Interviewer: The target is a ClpX-type ZB domain-containing protein, possibly just one domain of it.

Target sequence: MKTNNEEGCGLCNATWGEYHRDIEGEDMFFCCNICADIFQNMVEEVKKRTGWNTIDRVELHGNYSSGRECTAYSGSNQFKYYFRTYGDGRMMKFEER

Starting minibinder: SRLQRKFIDIIKEAIKLRKNQAKGAKGKQRETFEEFVKLLESFLEKGLTPREAIRILKKALAKAKSQMAKELIKEEIQILEELIANN

The two are predicted to dock like this:
Amino acid sequence: MKTNNEEGCGLCNATWGEYHRDIEGEDMFFCCNICADIFQNMVEEVKKRTGWNTIDRVELHGNYSSGRECTAYSGSNQFKYYFRTYGDGRMMKFEER
Amino acid sequence: SRLQRKFIDIIKEAIKLRKNQAKGAKGKQRETFEEFVKLLESFLEKGLTPREAIRILKKALAKAKSQMAKELIKEEIQILEELIANN
């Protein structure tokens, strides 16, 4: 999966760490397992709400504290949402925009 | 006081996240998380305002040796500056 975080961690763009995980068939870099878990949980929630089989790209803006405003893309379709998680990666809030 | 309550909540959330990250980290990364947690905990223990915390974080940023420490400190400064700007 592609993101606008091109320099580092797929979730937070941090450049430290060495964690990798397969997300939607692609090997993605994350700074830690917590960020990888959060990203994966977010992807699963988007798929659940949209019914999409695949997600090509996600754009994320924000941080862990205020939450993230996002747009997910699947082909020509898009889905705008906001999400925020607890410190362990569990979904606290997820709102369609 | 509303600003101060939001600040306390933000710092508590940061501590929770960085403690969980530290549990999964090793070596210098774990030490960096743990040192950052101690700094954040001191903000609560001393009853600091968000402006006082930002001043301390900026001093810590100037002295930080690792890129990881710099990135952690910068993110927290940004979050607290946004808090003040929105209140």
């Amino acid at each position: 999966m592609k993101t606008n975080n091109e320099e580092g961690c797929g979730l937070c763009n941090a450049t430290w760490g060495e964690y990798h995980r397969d997300i939607e068939g692609e090997d993605m870099f994350f700074c830690c397992n917590i960020c990888a878990d959060i990203f994966q949980n977010m992807v699963e929630e988007v798929k659940k709400r949209t019914g999409w089989n695949t997600i090509d790209r996600v754009e994320l803006h924000g941080n862990y504290s205020s939450g993230r405003e996002c747009t997910a893309y699947s082909g020509s379709n898009q889905f705008k949402y906001y999400f925020r998680t607890y410190g362990d990666g569990r979904m606290m809030k997820f709102e369609e925009r | 006081s509303r600003l101060q309550r939001k600040f306390i909540d933000i710092i508590k959330e940061a501590i929770k996240l960085r403690k969980n990250q530290a549990k999964g980290a090793k070596g210098k990364q774990r030490e960096t998380f743990e040192e950052f947690v101690k700094l954040l905990e001191s903000f609560l223990e001393k009853g600091l305002t968000p402006r006082e915390a930002i001043r301390i974080l900026k001093k810590a940023l100037a002295k930080a040796k690792s890129q990881m420490a710099k990135e952690l400190i910068k993110e927290e400064i940004q979050i607290l500056e946004e808090l003040i700007a929105n209140n």

All structures and binding changes here are computed predictions, with nothing measured in a lab.

What does E75K do, in the binder's fourth helix?

Designer: It is predicted to bind about as well as the start, so it isn't kept. Glu75 lies against the target's Tyr64, whereas lysine hydrogen-bonds to the backbone of the target's Cys12. The binder's Asn20 also picks up the target's Ile34, while its Leu17 loses the target's Gly87. These exchanges may simply cancel.

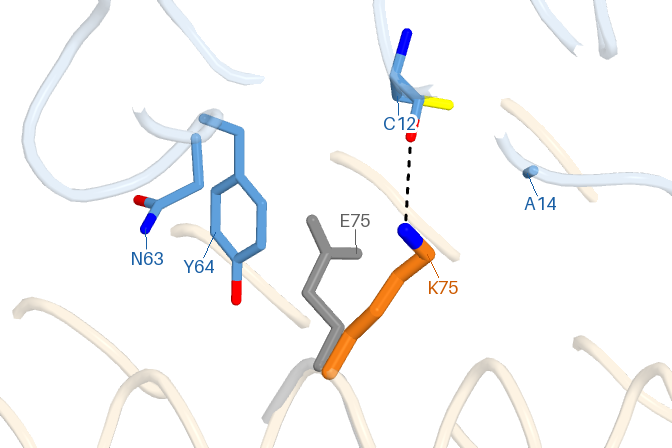
E75K near the target's Cys12 and Tyr64, with the old side chain gray, the new one orange and target residues blue. Dashes in these pictures mark polar contacts in a single prediction; the text goes by what most predictions agree on, which may be fewer bonds.

Interviewer: What about E82L, further along that helix?

Designer: Predicted binding is worse. Glu82 only grazes the target's Asn63, and leucine finds no lasting partner. A polar side chain may suit this edge better, though so faint a contact explains little.

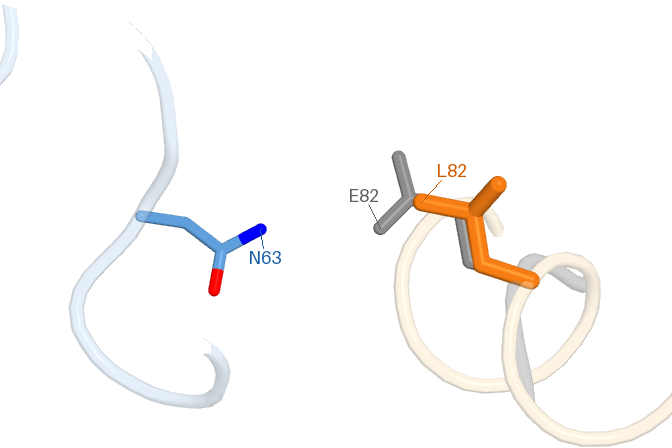
E82L beside the target's Asn63.

Interviewer: And E71K+E75L, both in the fourth helix?

Designer: That variant is predicted to bind worse. Glu71 hydrogen-bonds to the side chain and backbone of the target's Thr15 and rests against Trp16 next door. Lysine keeps only the Trp16 contact, while Leu75 still meets the target's Tyr64. The lost bonds are a plausible cause, but the two edits can't be separated.

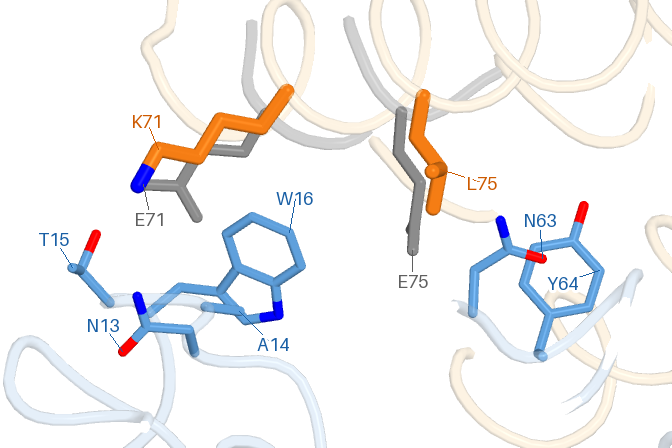
E71K+E75L with the target's Thr15, Trp16 and Tyr64.

Interviewer: How does E71M fare alone?

Designer: Far worse, in the prediction. Methionine touches the target's Ala14 and Trp16, but it cannot reproduce glutamate's hydrogen bonds to Thr15. A new bond from the binder's Glu13 to the backbone of the target's Gly87 doesn't compensate. I infer that position 71 needs a suitable polar tip as well as length.

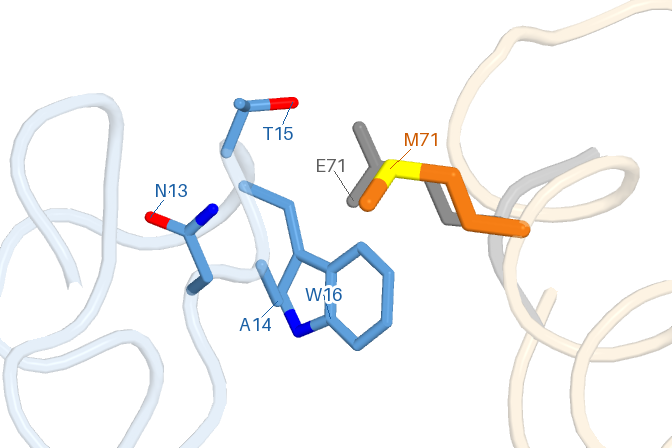
E71M with the target's Ala14, Thr15 and Trp16.

Interviewer: What happens with E75H?

Designer: It is predicted to bind much worse. Histidine sits against the target's Tyr64 just as glutamate does, so the contacts don't explain the drop. Since lysine is tolerated here, losing the negative charge is unlikely to be the whole reason. A rigid ring may fit less easily than a flexible chain.

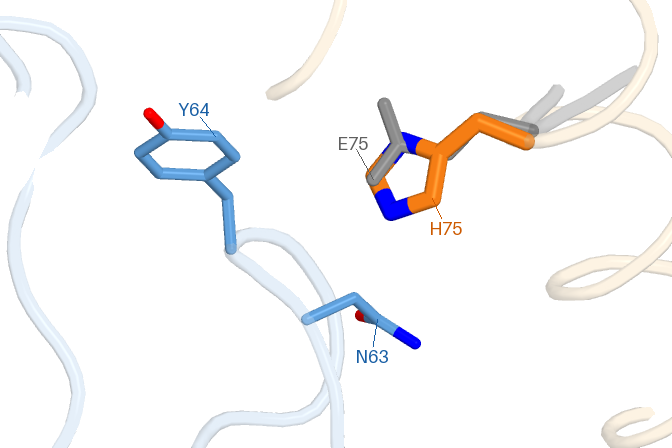
E75H beside the target's Asn63 and Tyr64.

Interviewer: In the first helix, what does A14R do?

Designer: Predicted binding falls sharply. The binder's Ala14 sits against the target's Tyr64, and with arginine there the complex can no longer be modelled reliably. Alanine offers just a methyl group, so a long, charged replacement probably has too little room.

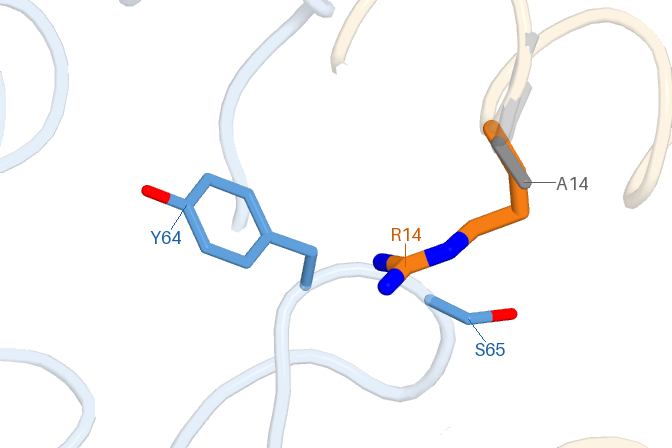
A14R with the target's Tyr64 and Ser65.

Interviewer: And R18W, a helical turn along?

Designer: This variant is also predicted to bind far worse. Arg18 only brushes the target's Tyr64, yet tryptophan leaves the binder's placement uncertain. Its broad ring might crowd the interface or disturb the binder's own helices, but there are no trustworthy new contacts to judge by.

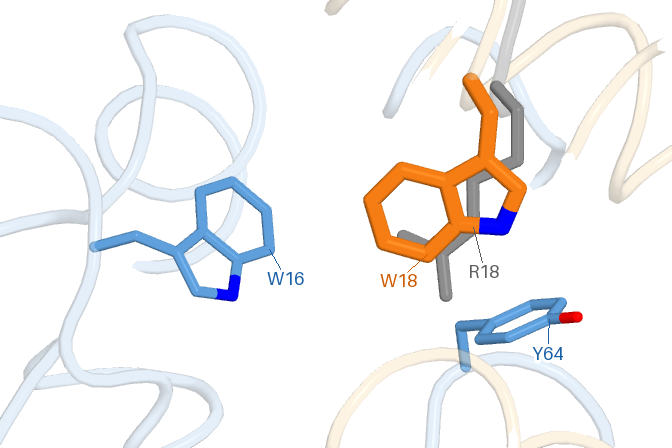
R18W with the target's Trp16 and Tyr64.

Interviewer: What about M68L, in the fourth helix?

Designer: The prediction is for much worse binding. Both methionine and leucine touch the target's Trp16, but the binder's nearby Glu71 trades its close fit against the target's Thr15 for contact with Ala14. Branched leucine may settle against the tryptophan differently enough to shift its neighbours.

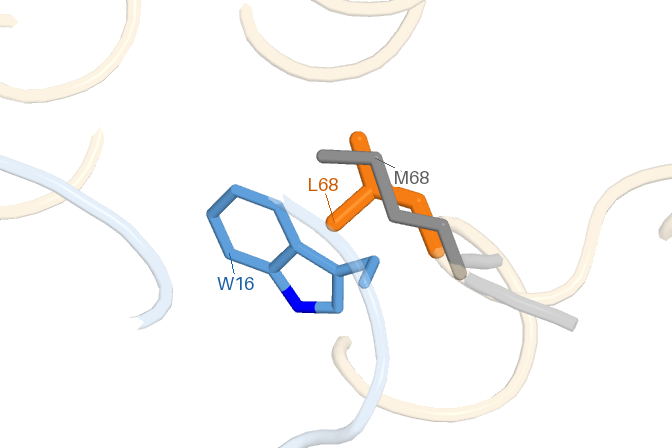
M68L against the target's Trp16.

Interviewer: And M68R at the same spot?

Designer: It too is predicted to bind far worse. Arginine reaches the target's Trp16, and the binder's Glu71 again fits less closely against the target's Thr15. Arginine can pair well with aromatic rings, but this spot seems to prefer methionine's slim, uncharged chain.

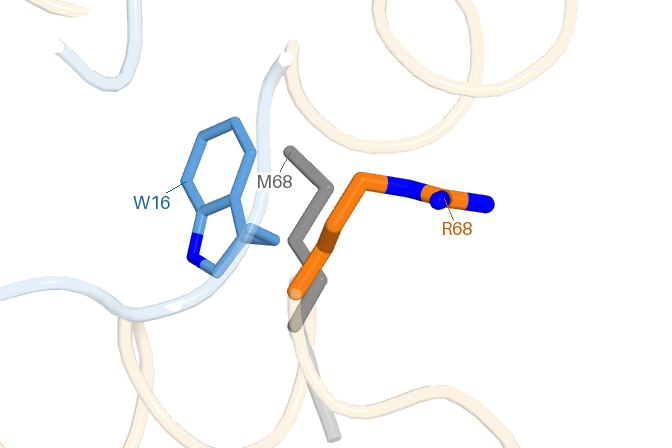
M68R against the target's Trp16.

Interviewer: What does L17F do, in the first helix?

Designer: It is predicted to bind better, and becomes the best design so far. Phenylalanine keeps leucine's partners, the target's Tyr64 and Gly87. The gain probably comes from covering them more fully, since a flat ring suits both an aromatic neighbour and the exposed backbone of a glycine.

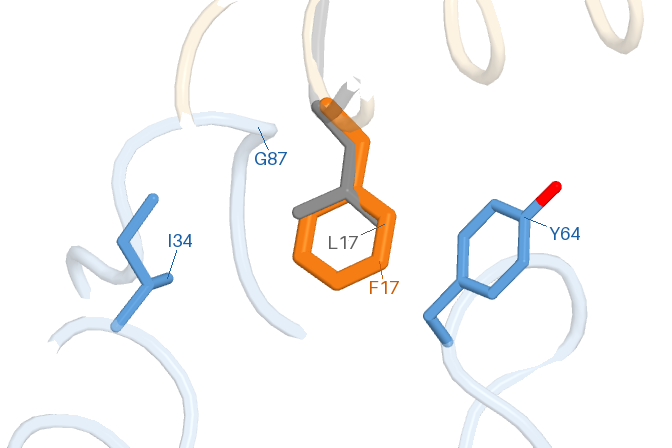
L17F among the target's Ile34, Tyr64 and Gly87.

Interviewer: With Phe17 in place, how does E71Q fare?

Designer: Predicted binding is essentially unchanged, so the edit isn't adopted. Glutamine keeps the hydrogen bonds to the side chain and backbone of the target's Thr15. It loses one that Glu71 makes to the target's Trp16 in this design, while the binder's Leu72 comes into contact with that ring. Bonding to Thr15 appears to matter more than the charge.

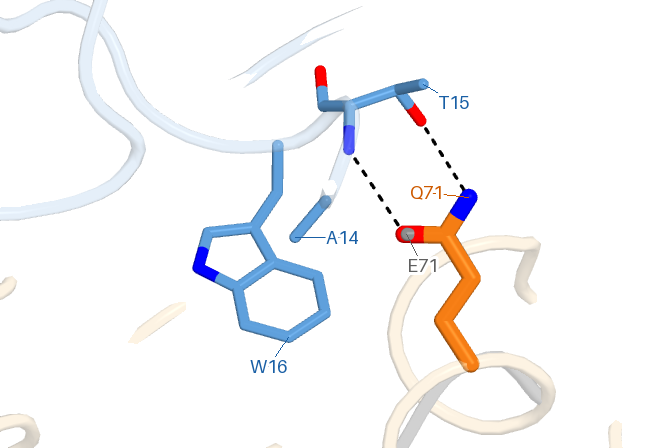
E71Q with the target's Ala14, Thr15 and Trp16.

Interviewer: And I10V+E71Q, which adds an edit in the first helix?

Designer: That is predicted to bind about as well as the best design so far, which stays as it is. Gln71 behaves as it does alone, and valine, like isoleucine, just skims the target's Ser65. Position 10 seems to tolerate a slightly smaller hydrophobic side chain.

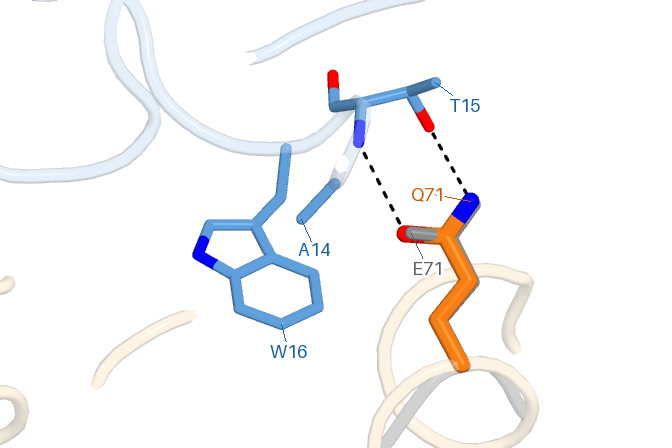
The E71Q edit of this pair, with the target's Thr15 and Trp16.

Interviewer: What about E75Y+I79W, in the fourth helix?

Designer: Together they are predicted to bind much worse. Glu75 meets the target's Tyr64, and Ile79 lies along the target's loop at Asn63, Tyr64 and Ser65. With both replaced by large rings, no dependable binding arrangement emerges. Crowding is a reasonable guess, but neither edit can be singled out.

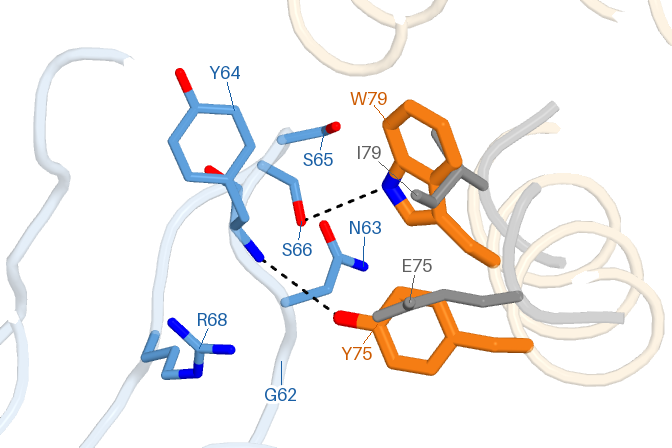
E75Y+I79W with the target's Asn63, Tyr64 and Ser65.

Interviewer: How does F17N+E71K turn out?

Designer: Far worse, by prediction. The small, polar Asn17 keeps the target's Tyr64 but loses Gly87, and Lys71 gives up the hydrogen bonds to the target's Thr15 and Trp16. The binder's Glu13 also loses its salt bridge to the target's Arg84, bonding to the Gly87 backbone instead. Both sides of the interface change, so either edit could contribute.

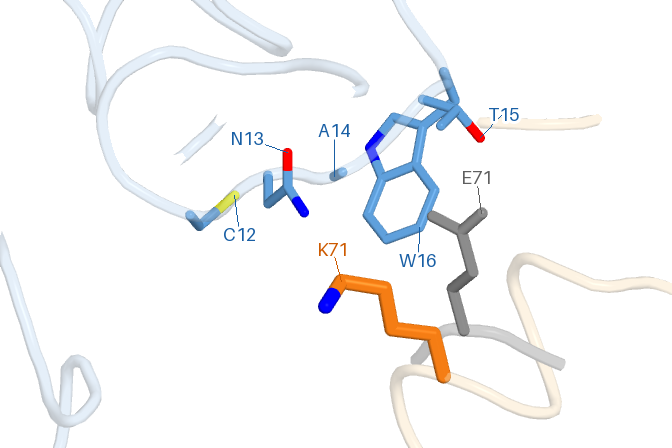
The E71K edit of this pair, with the target's Ala14, Thr15 and Trp16.

Interviewer: What happens with I10S?

Designer: It is predicted to bind much worse. Serine has the same faint contact with the target's Ser65 as isoleucine, but the binder's Ala14 loses touch with the target's Tyr64. Given that valine is tolerated, hydrophobic bulk at position 10 may help hold the first helix in place.

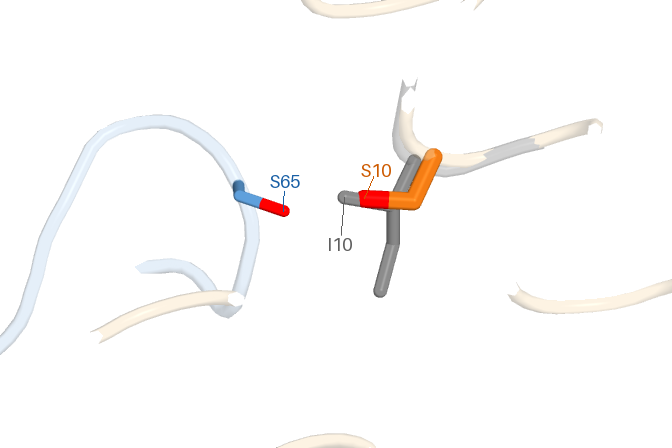
I10S near the target's Ser65.

Interviewer: And M68I?

Designer: Predicted binding is far worse. Isoleucine still touches the target's Trp16, and the contacts offer no explanation. As with leucine, a branched chain may be unable to lie against the ring the way methionine does.

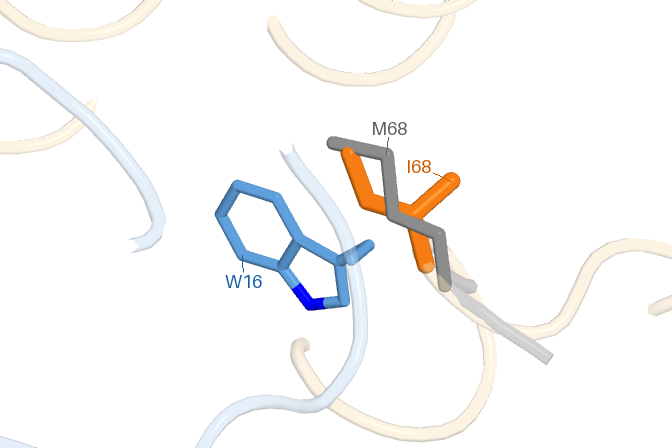
M68I against the target's Trp16.

Interviewer: In the second helix, what does Q29M do?

Designer: It makes no real difference to predicted binding and isn't kept. Gln29 lightly touches the target's Trp16 and Gly17, while methionine settles against Gly17. A firmer contact at this margin apparently adds little.

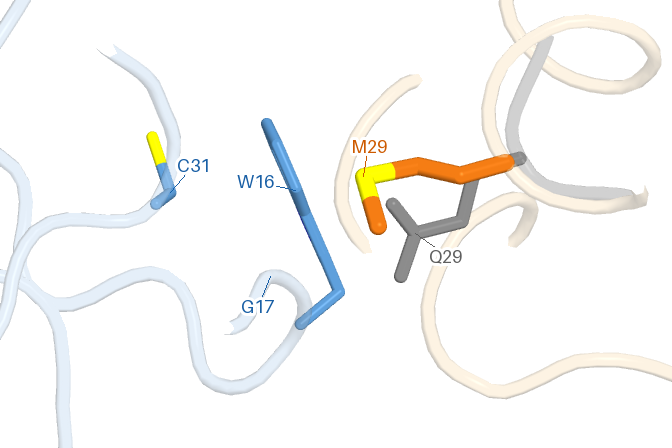
Q29M with the target's Trp16 and Gly17.

Interviewer: What about K16D+E71Q, in the first and fourth helices?

Designer: The pair is predicted to bind better, and both edits join Phe17 in the best design so far. Lys16 has no consistent partner, whereas aspartate just reaches the target's Gly87. Gln71 hydrogen-bonds to the target's Thr15 and Trp16. The binder's Asn20 swaps its backbone hydrogen bond to Gly87 for close packing there, and its Gln21 gains contact with the target's Ile34.

Because E71Q alone changes little, K16D probably makes the difference, though it may depend on the pairing. A negative charge could suit the neighbourhood of the target's Arg84, but no salt bridge from Asp16 appears.

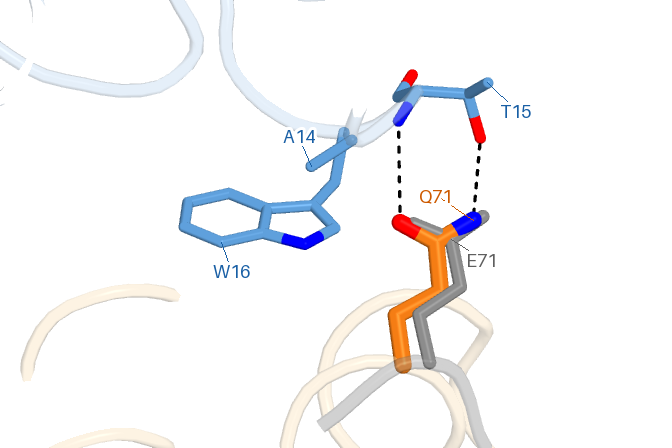
The E71Q edit of this pair, with the target's Ala14, Thr15 and Trp16.

Interviewer: And M68K+E82D, both in the fourth helix?

Designer: That variant is predicted to bind far worse. Lysine still contacts the target's Trp16, while the shorter Asp82 loses glutamate's light touch on the target's Asn63. The other replacements of Met68 make lysine a suspect, but E82L also lowers predicted binding, so either edit may be responsible.

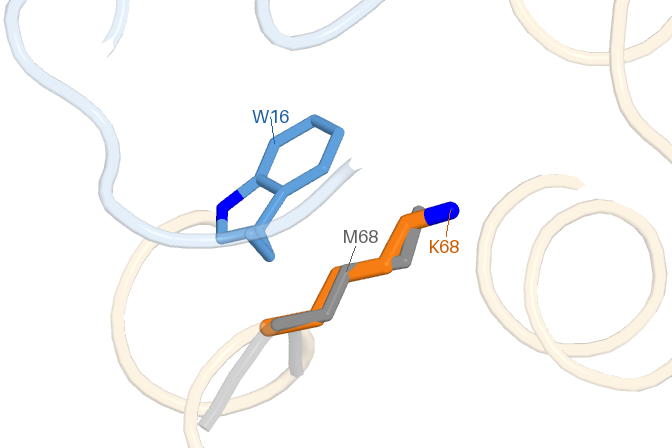
The M68K edit of this pair, against the target's Trp16.

Interviewer: Which design is best overall?

Designer: The one carrying K16D+L17F+E71Q. It is predicted to bind far better than the start, and its interface is modelled with confidence.

Final sequence: SRLQRKFIDIIKEAIDFRKNQAKGAKGKQRETFEEFVKLLESFLEKGLTPREAIRILKKALAKAKSQMAKQLIKEEIQILEELIANN

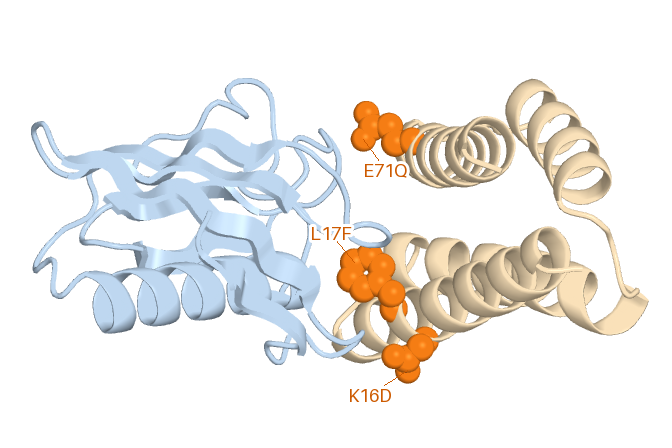
The final complex, with the target pale blue, the binder pale orange and the side chains changed by K16D+L17F+E71Q as orange spheres.

Interviewer: So what does this target want from a binder?

Designer: The predictions favor close coverage of its aromatic loop residues, Tyr64 and Trp16. Around Tyr64, that means a small residue at binder position 14 and phenylalanine at 17, which in the final design also reaches the target's Ile34 and Gly87. Position 75 takes a flexible glutamate or lysine, Glu76 supplies a hydrogen bond, and Ile79 lies along the loop.

Around the target's Trp16, they favor methionine at binder position 68, with Phe33 also against the ring. Position 71 needs glutamate or glutamine to hydrogen-bond to the target's Thr15.

Elsewhere, the favored design keeps Glu13 paired with the target's Arg84, has Asn20 and Gln21 against the target's Ile34, and carries Asp16 in combination with Gln71. Even lightly touching positions count: isoleucine or valine at 10, arginine at 18 and glutamate at 82 are worth keeping.

The predictions argue against a large side chain at 14, tryptophan at 18, rings at 75 or at 75 and 79 together, branched or positively charged replacements for Met68, and anything at 71 that gives up the bonds to the target's Thr15.